Designing a minibinder against a redoxin surface

A surface that mixes exposed aromatic rings with backbone polar groups and an acidic side chain poses a chemical problem: a binder must cover the greasy parts without stripping water from polar groups and leaving them unpaired. Here that surface belonged to a redoxin domain-containing protein from Bacillota, and the binder was a helical protein of 73 residues.

Target sequence: MMLKVGDKLPRFELNDQNENIVSSDQFEGKKLLLSWHPLGFTSVCTDQMRDLAKNYEEITAKGYVPLGFSVDTQPAKFVWANSIGIDYDEIKLLSDFNPFGAYAKELGIFSEDIGASERVNILVDENGVVTWIKVYEKSEYPDFDEVLANL

Starting binder: MTPEERIEALRKTVDNRIAAMPTMTKEQRLDTLVELGQLINEQAMKYGLPPSVIAELFQKLFVAFKKYNLGNQ

Computed backbone of the complex, before any changes:
């Protein structure tokens, strides 16, 4: 069953692109923007992450921590993040590879058809409660102004 | 083409492109790794590659990235 508005966000503990362990516990009392993409290196996924970086100041000024997610391996995240020129010190790219897609499956956003997550943006309030979810078609470029309007 | 033949063709492509890197500039090497990452993930989305194969191939890209110090000026 898919995560819905009003649910408590399940806890996560995943590696970022630089092998740092990142857990949801680190963000207690903070709002979260979870930005899921199917697989890195593609143009839509790259543009999606660029939108997080370009809007970082506005996102954080409103009390949100932006996090990128996909089933890509940590080595893939490392190569990708370093190659696309985003400021990875600000945007954590979290790997849901081991166990494969386990967090995406727990959220109900794993697509068996493609073996990766759906493209989804999720807002979570300071109490860990989901306040907004938008699911996109896999090749759909998210309208980031819509995300910002819901912060 | 069988799934096994497709995987082997992808491996050969990755291996051959990396093997050519000594003749490339730093910029060409980085471009090559980006192109390979795109190819791997496009194949994964189109055909559903096994996670172990995806991990194998991206490990090769990571090793090449480190070998040629592509992240530093």
């Amino acid at each position: 069953m898919m995560l819905k508005v009003g649910d408590k966000l399940p806890r996560f503990e995943l590696n970022d692109q630089n092998e740092n362990i990142v857990s949801s516990d680190q963000f207690e009392g903070k709002k979260l923007l979870l930005s899921w993409h199917p697989l890195g290196f593609t143009s839509v996924c790259t543009d999606q992450m660029r939108d997080l970086a370009k809007n970082y100041e506005e996102i954080t000024a409103k009390g949100y921590v932006p996090l990128g997610f996909s089933v890509d391996t940590q080595p893939a995240k490392f190569v990708w993040a370093n190659s696309i020129g985003i400021d990875y010190d600000e945007i954590k790219l979290l790997s849901d590879f081991n166990p494969f897609g386990a967090y995406a499956k727990e959220l109900g956003i794993f697509s068996e058809d493609i073996g990766a997550s759906e493209r989804v943006n999720i807002l979570v309030d300071e109490n860990g409660v989901v306040t907004w979810i938008k699911v996109y078609e896999k090749s759909e470029y998210p309208d980031f102004d819509e995300v910002l309007a819901n912060l | 083409m069988t799934p096994e033949e497709r995987i082997e063709a992808l491996r050969k492509t990755v291996d051959n492109r990396i093997a050519a890197m000594p003749t490339m500039t730093k910029e060409q090497r980085l471009d090559t790794l980006v192109e390979l990452g795109q190819l791997i993930n496009e194949q994964a989305m189109k055909y559903g590659l096994p996670p172990s194969v995806i991990a194998e191939l991206f490990q090769k890209l990571f090793v090449a990235f480190k070998k040629y110090n592509l992240g530093n000026q």

Every structure, and every gain, loss or tie, was computed rather than measured. Each round edited the binder of the best design so far, and edits were carried forward only where stated.

1. The G37→D + N41→T variant was predicted to bind far less tightly than the starting design. Binder G37 had grazed target F41, while binder N41 had rested against target L39 and hydrogen-bonded to target D72 and the G40 backbone. The variant could not be placed reliably. Threonine may have been too short for those bonds, and aspartate may have been unwelcome near an acidic residue.

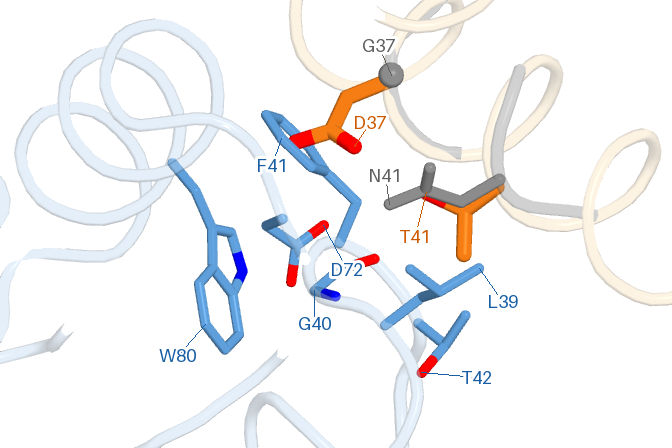
G37→D + N41→T laid onto the earlier pose near target L39, G40, F41 and D72, with old side chains gray, new ones orange and target residues blue. Each close-up shows one of several predicted models, with close polar atoms joined by dashes; the description keeps to bonds found in a majority of the models.

2. The L33→I + V34→Y edits were roughly neutral for predicted affinity. Both original residues had only brushed the target. Now I33 leaned on target V79, and Y34 lay against target F41 and S83 with a hydrogen bond to target T46. The added contact brought no clear benefit.

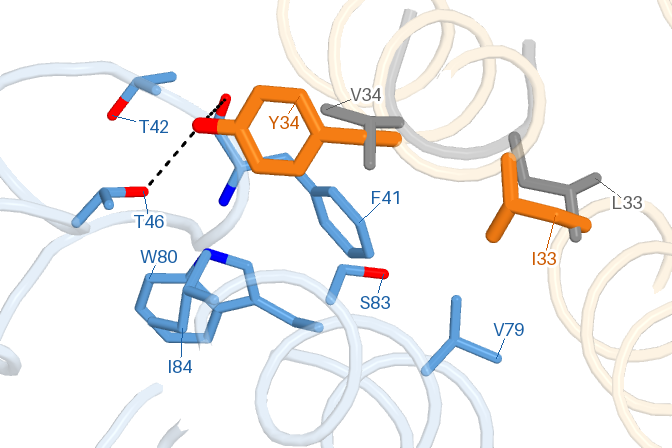
L33→I + V34→Y among target F41, T46, V79 and S83.

3. The A44→D + F65→V variant was compared with the best design so far, and its modelled binding was worse. Binder F65 had spanned target F78, V79 and N82, whereas valine reached only F78. Position 44 stayed marginal. Binder N72 gained a backbone hydrogen bond to target N82, but binder P51 and K66 lost touch with target F100 and F78, respectively. Removing the broad ring was a plausible cause, though the aspartate could have contributed.

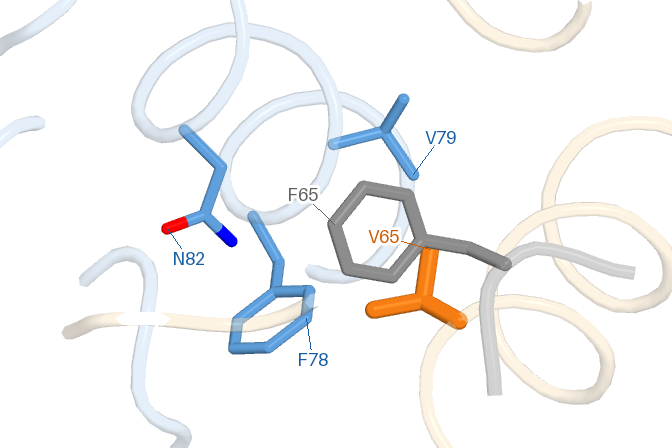
F65→V beside target F78, V79 and N82.

4. The L30→Q + G37→E variant showed far poorer predicted binding. The binder adopted a different pose, in which Q30 lacked the leucine's contact with target S83 and E37 lay close to target D72. Repulsion between the carboxylates was a likely cost, consistent with the acidic edit in round 1.

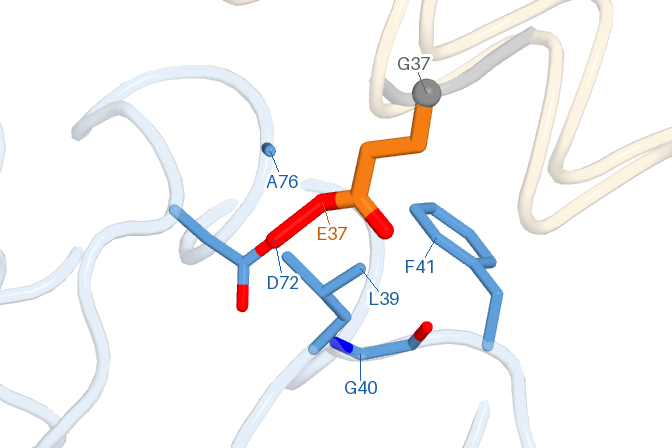
G37→E near target F41 and D72, with the old binder laid onto the new pose.

5. The A55→E + Q59→L variant was expected to bind about as tightly as the best design so far. Glutamate met target F97 as alanine had, and binder residue 59 still only skimmed target P75. Quite different chemistry was tolerated here, perhaps because both side chains could point partly toward water.

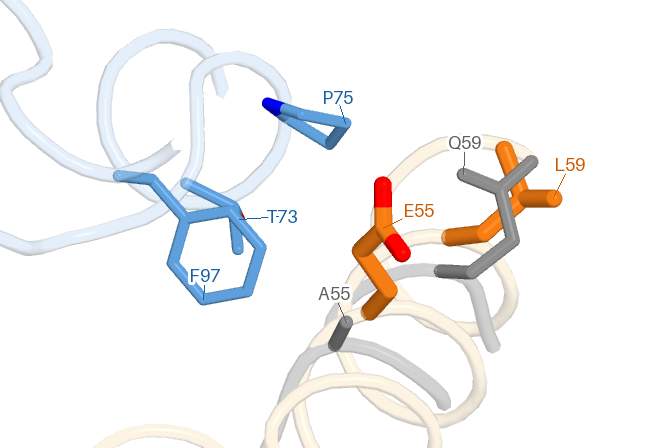
A55→E + Q59→L beside target T73, P75 and F97.

6. The P51→I + F58→K edits sharply reduced predicted affinity. Isoleucine preserved the proline's contacts with target F97 and F100. Binder F58 had rested on target F41 and A76; lysine kept A76 and formed a salt bridge with target D72, but gave up F41. The ion pair probably could not repay the lost aromatic packing and the cost of dehydrating a charge.

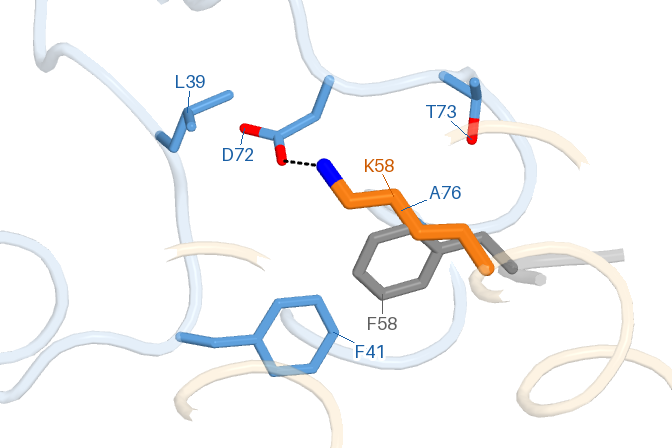
F58→K among target F41, D72 and A76.

7. The Q38→V + N41→R variant was set against the best design so far, and its computed binding was far worse. Binder Q38 had lain against target F41 and hydrogen-bonded to its backbone, but valine hardly reached it. Arginine contacted target L39, F41 and T42, kept the bond to the G40 backbone and formed a salt bridge with D72. Either losing the glutamine or burying a bulky cation could have outweighed these contacts.

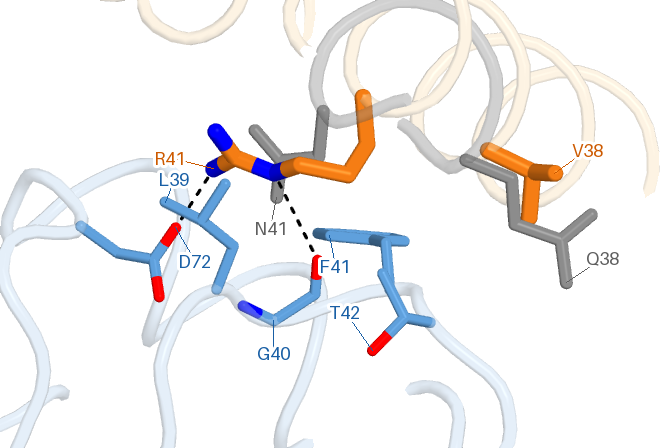
Q38→V + N41→R beside target L39, G40, F41, T42 and D72.

8. The N41→R + Q59→Y variant showed much poorer modelled binding. Residue 59 remained at the fringe, by target P75. Arginine again paired with target D72, but the hydrogen bond to the target G40 backbone disappeared, as did that from binder Q38 to the target F41 backbone. With round 7, this suggested that arginine fitted poorly here, although it was never tried alone.

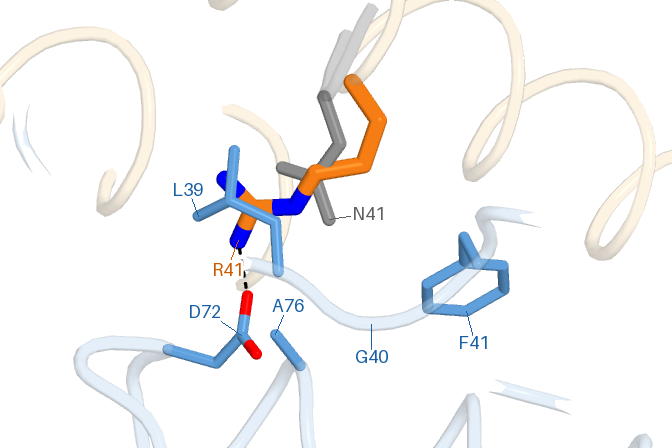
N41→R among target L39, G40, F41 and D72.

9. The A55→I + F58→L variant was predicted to bind far less tightly than the best design so far. I55 still met target F97, but L58 retained only target A76, losing F41. The pose shifted, separating binder N41 from target D72, binder P51 from target F97, and binder K66 from target F78. As in round 6, the ring at 58 appeared important, and a smaller hydrophobic group seemed a poor substitute.

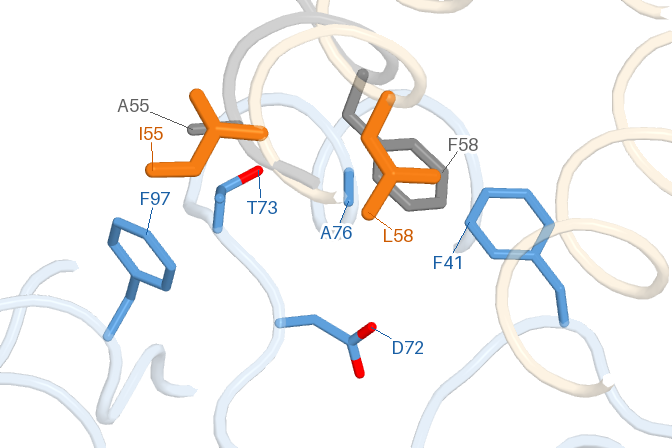
A55→I + F58→L near target F41, A76 and F97.

10. The L33→M + M45→G edits reduced computed affinity. M33 gained contact with target V79, much as isoleucine had in round 2, while G45 surrendered most of the methionine's contact with target L39. Glycine also tends to destabilize helices, making it the likelier cause.

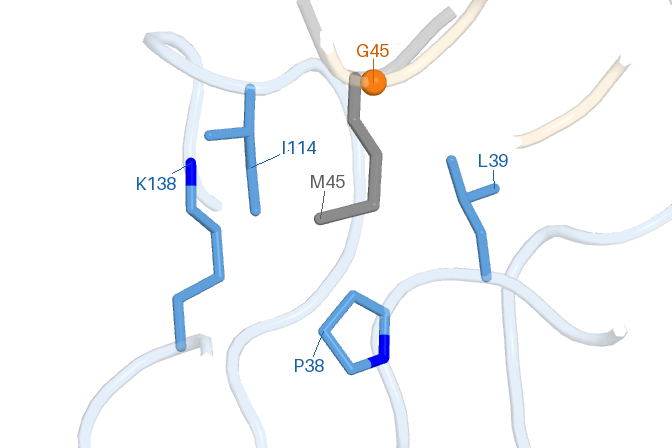
M45→G near target P38, L39, I114 and K138.

11. The N41→Q + P51→M variant was compared with the best design so far, and its predicted binding was about equivalent. Glutamine, an amide like asparagine, preserved the contact with target L39 and the hydrogen bonds to target D72 and the G40 backbone. Methionine covered target F97 and F100 as proline had.

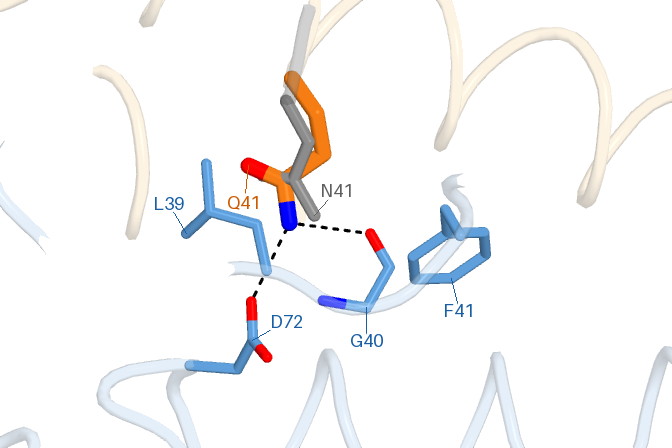
N41→Q beside target L39, G40, F41 and D72.

12. The N41→H + F65→L variant showed far poorer computed binding. No dependable pose emerged, so any explanation was tentative. A rigid imidazole may have failed to reproduce the amide's hydrogen bonds, and leucine may have covered target F78, V79 and N82 less well than phenylalanine.

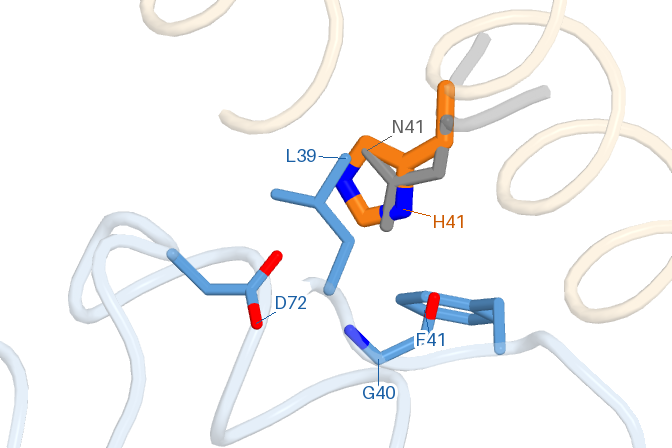
N41→H beside target L39, G40, F41 and D72.

13. The N41→Q + P51→K variant was predicted to bind more tightly than the best design so far, and both edits were carried forward. Q41 kept the amide's contacts, and K51 lay across target F97 and F100. Only position 51 differed from round 11, so lysine outperformed methionine in this setting. The contact partners did not reveal why, though a cation can interact favorably with aromatic faces.

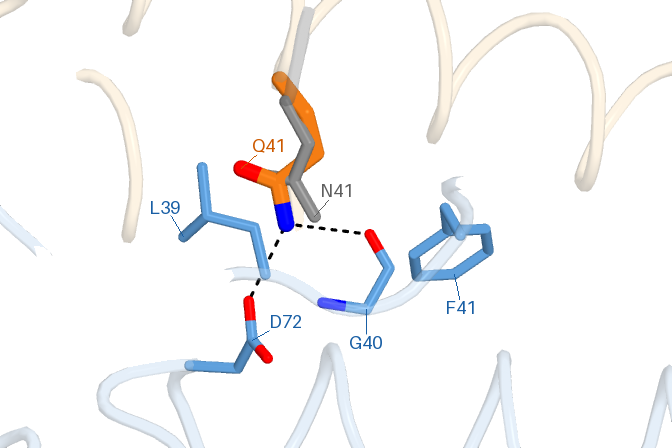
N41→Q with target L39, G40, F41 and D72.

14. The V34→L + G71→E edits enhanced predicted affinity, and both were kept. Leucine settled against target F41, which valine had only grazed. In a binder loop, E71 reached target F78, where glycine had made no lasting contact. Each longer side chain plausibly added useful packing, but their contributions were not separated.

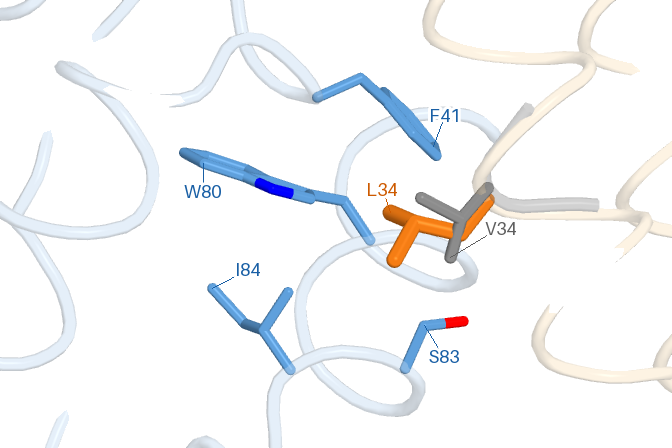
V34→L among target F41, W80, S83 and I84.

15. The L30→F + K51→E variant was weighed against the best design so far, and its modelled binding was far worse. F30 made fuller contact with target S83, and E51 still lay on target F97 and F100, so the contacts alone did not explain the drop. A carboxylate may have suited those electron-rich rings poorly, or phenylalanine may have been too bulky at 30.

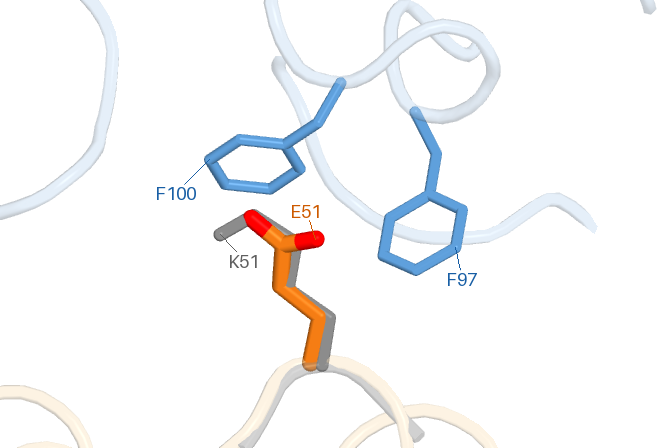
K51→E beside target F97 and F100.

16. The L33→F + L61→A variant showed much poorer predicted binding. Both leucines had made only glancing contact with target V79, and L33 with target F41 too. The variant yielded no trustworthy pose. One possibility was that resizing these side chains disturbed the packing between the binder's own helices.

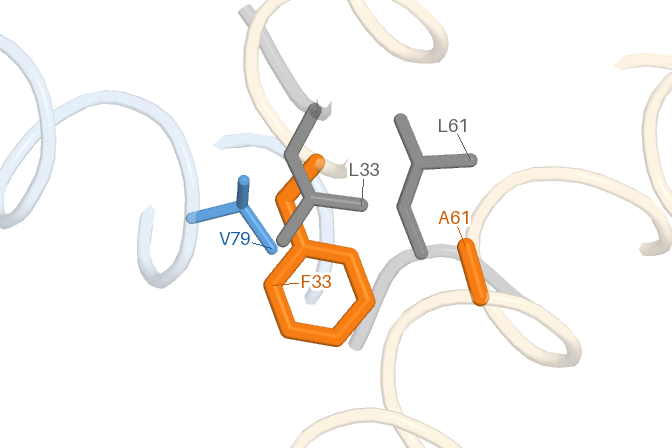
L33→F + L61→A near target V79.

17. The L30→I + K51→H edits enhanced computed affinity and were retained. Isoleucine sat against target S83, which leucine had by then only brushed, and histidine kept contact with target F97 and F100. The gain came although binder Q38 lost its packing and backbone hydrogen bond with target F41. A closer fit at 30 or ring-to-ring contact at 51 might have been responsible.

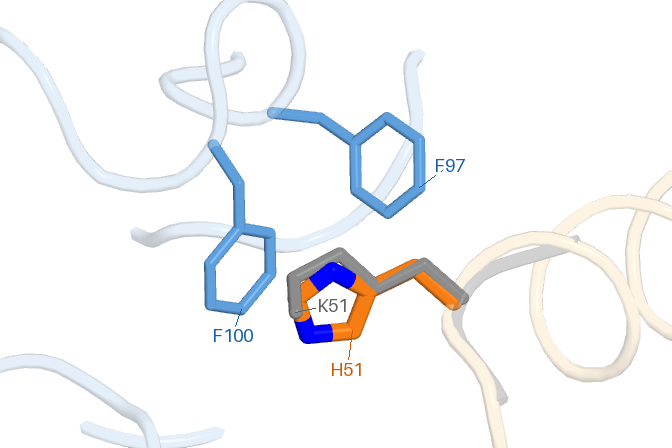
K51→H beside target F97 and F100.

The best design overall came from round 17. It carried L30→I + V34→L + N41→Q + P51→H + G71→E and was predicted to bind far better than the start, with a confidently modelled interface.

Final binder: MTPEERIEALRKTVDNRIAAMPTMTKEQRIDTLLELGQLIQEQAMKYGLPHSVIAELFQKLFVAFKKYNLENQ

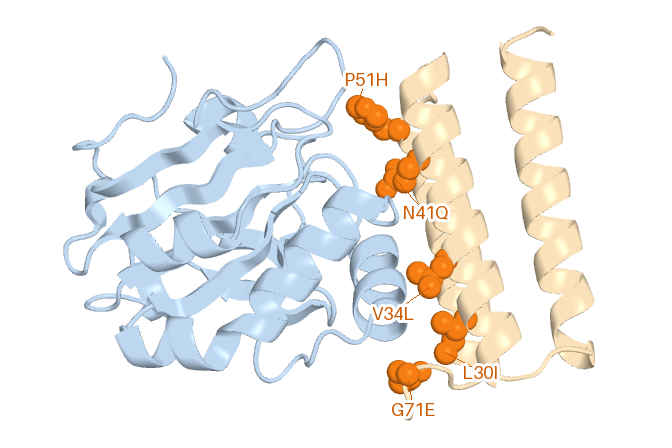
The whole final complex, with the target pale blue, the binder pale orange and side chains that differ from the start as orange spheres.

The predictions favored a row of aromatic side chains on the binder's third helix: F58 against target F41 and A76, F62 (never edited) against target P75 and F78, and F65 against target F78, V79 and N82. Binder K66 and E71 added cover over target F78. Facing target F97 and F100, position 51 held lysine or histidine in the improved designs, while nearby 55 accepted alanine or glutamate.

On the second helix, the predictions favored a neutral amide at 41, bridging target D72 and the G40 backbone. Hydrophobic side chains accompanied it: I30 on target S83, L34 on target F41 and S83, and M45 on target L39.

With the caution that every edit came paired with another, the predictions argued against acids at binder position 37, threonine, histidine or arginine at 41, glycine at 45, and removing the rings at 58 or 65. They also disfavored F30 with E51, and F33 with A61. Every variant that formed a salt bridge to target D72 fared far worse, so that acid appeared better met with a neutral hydrogen bond.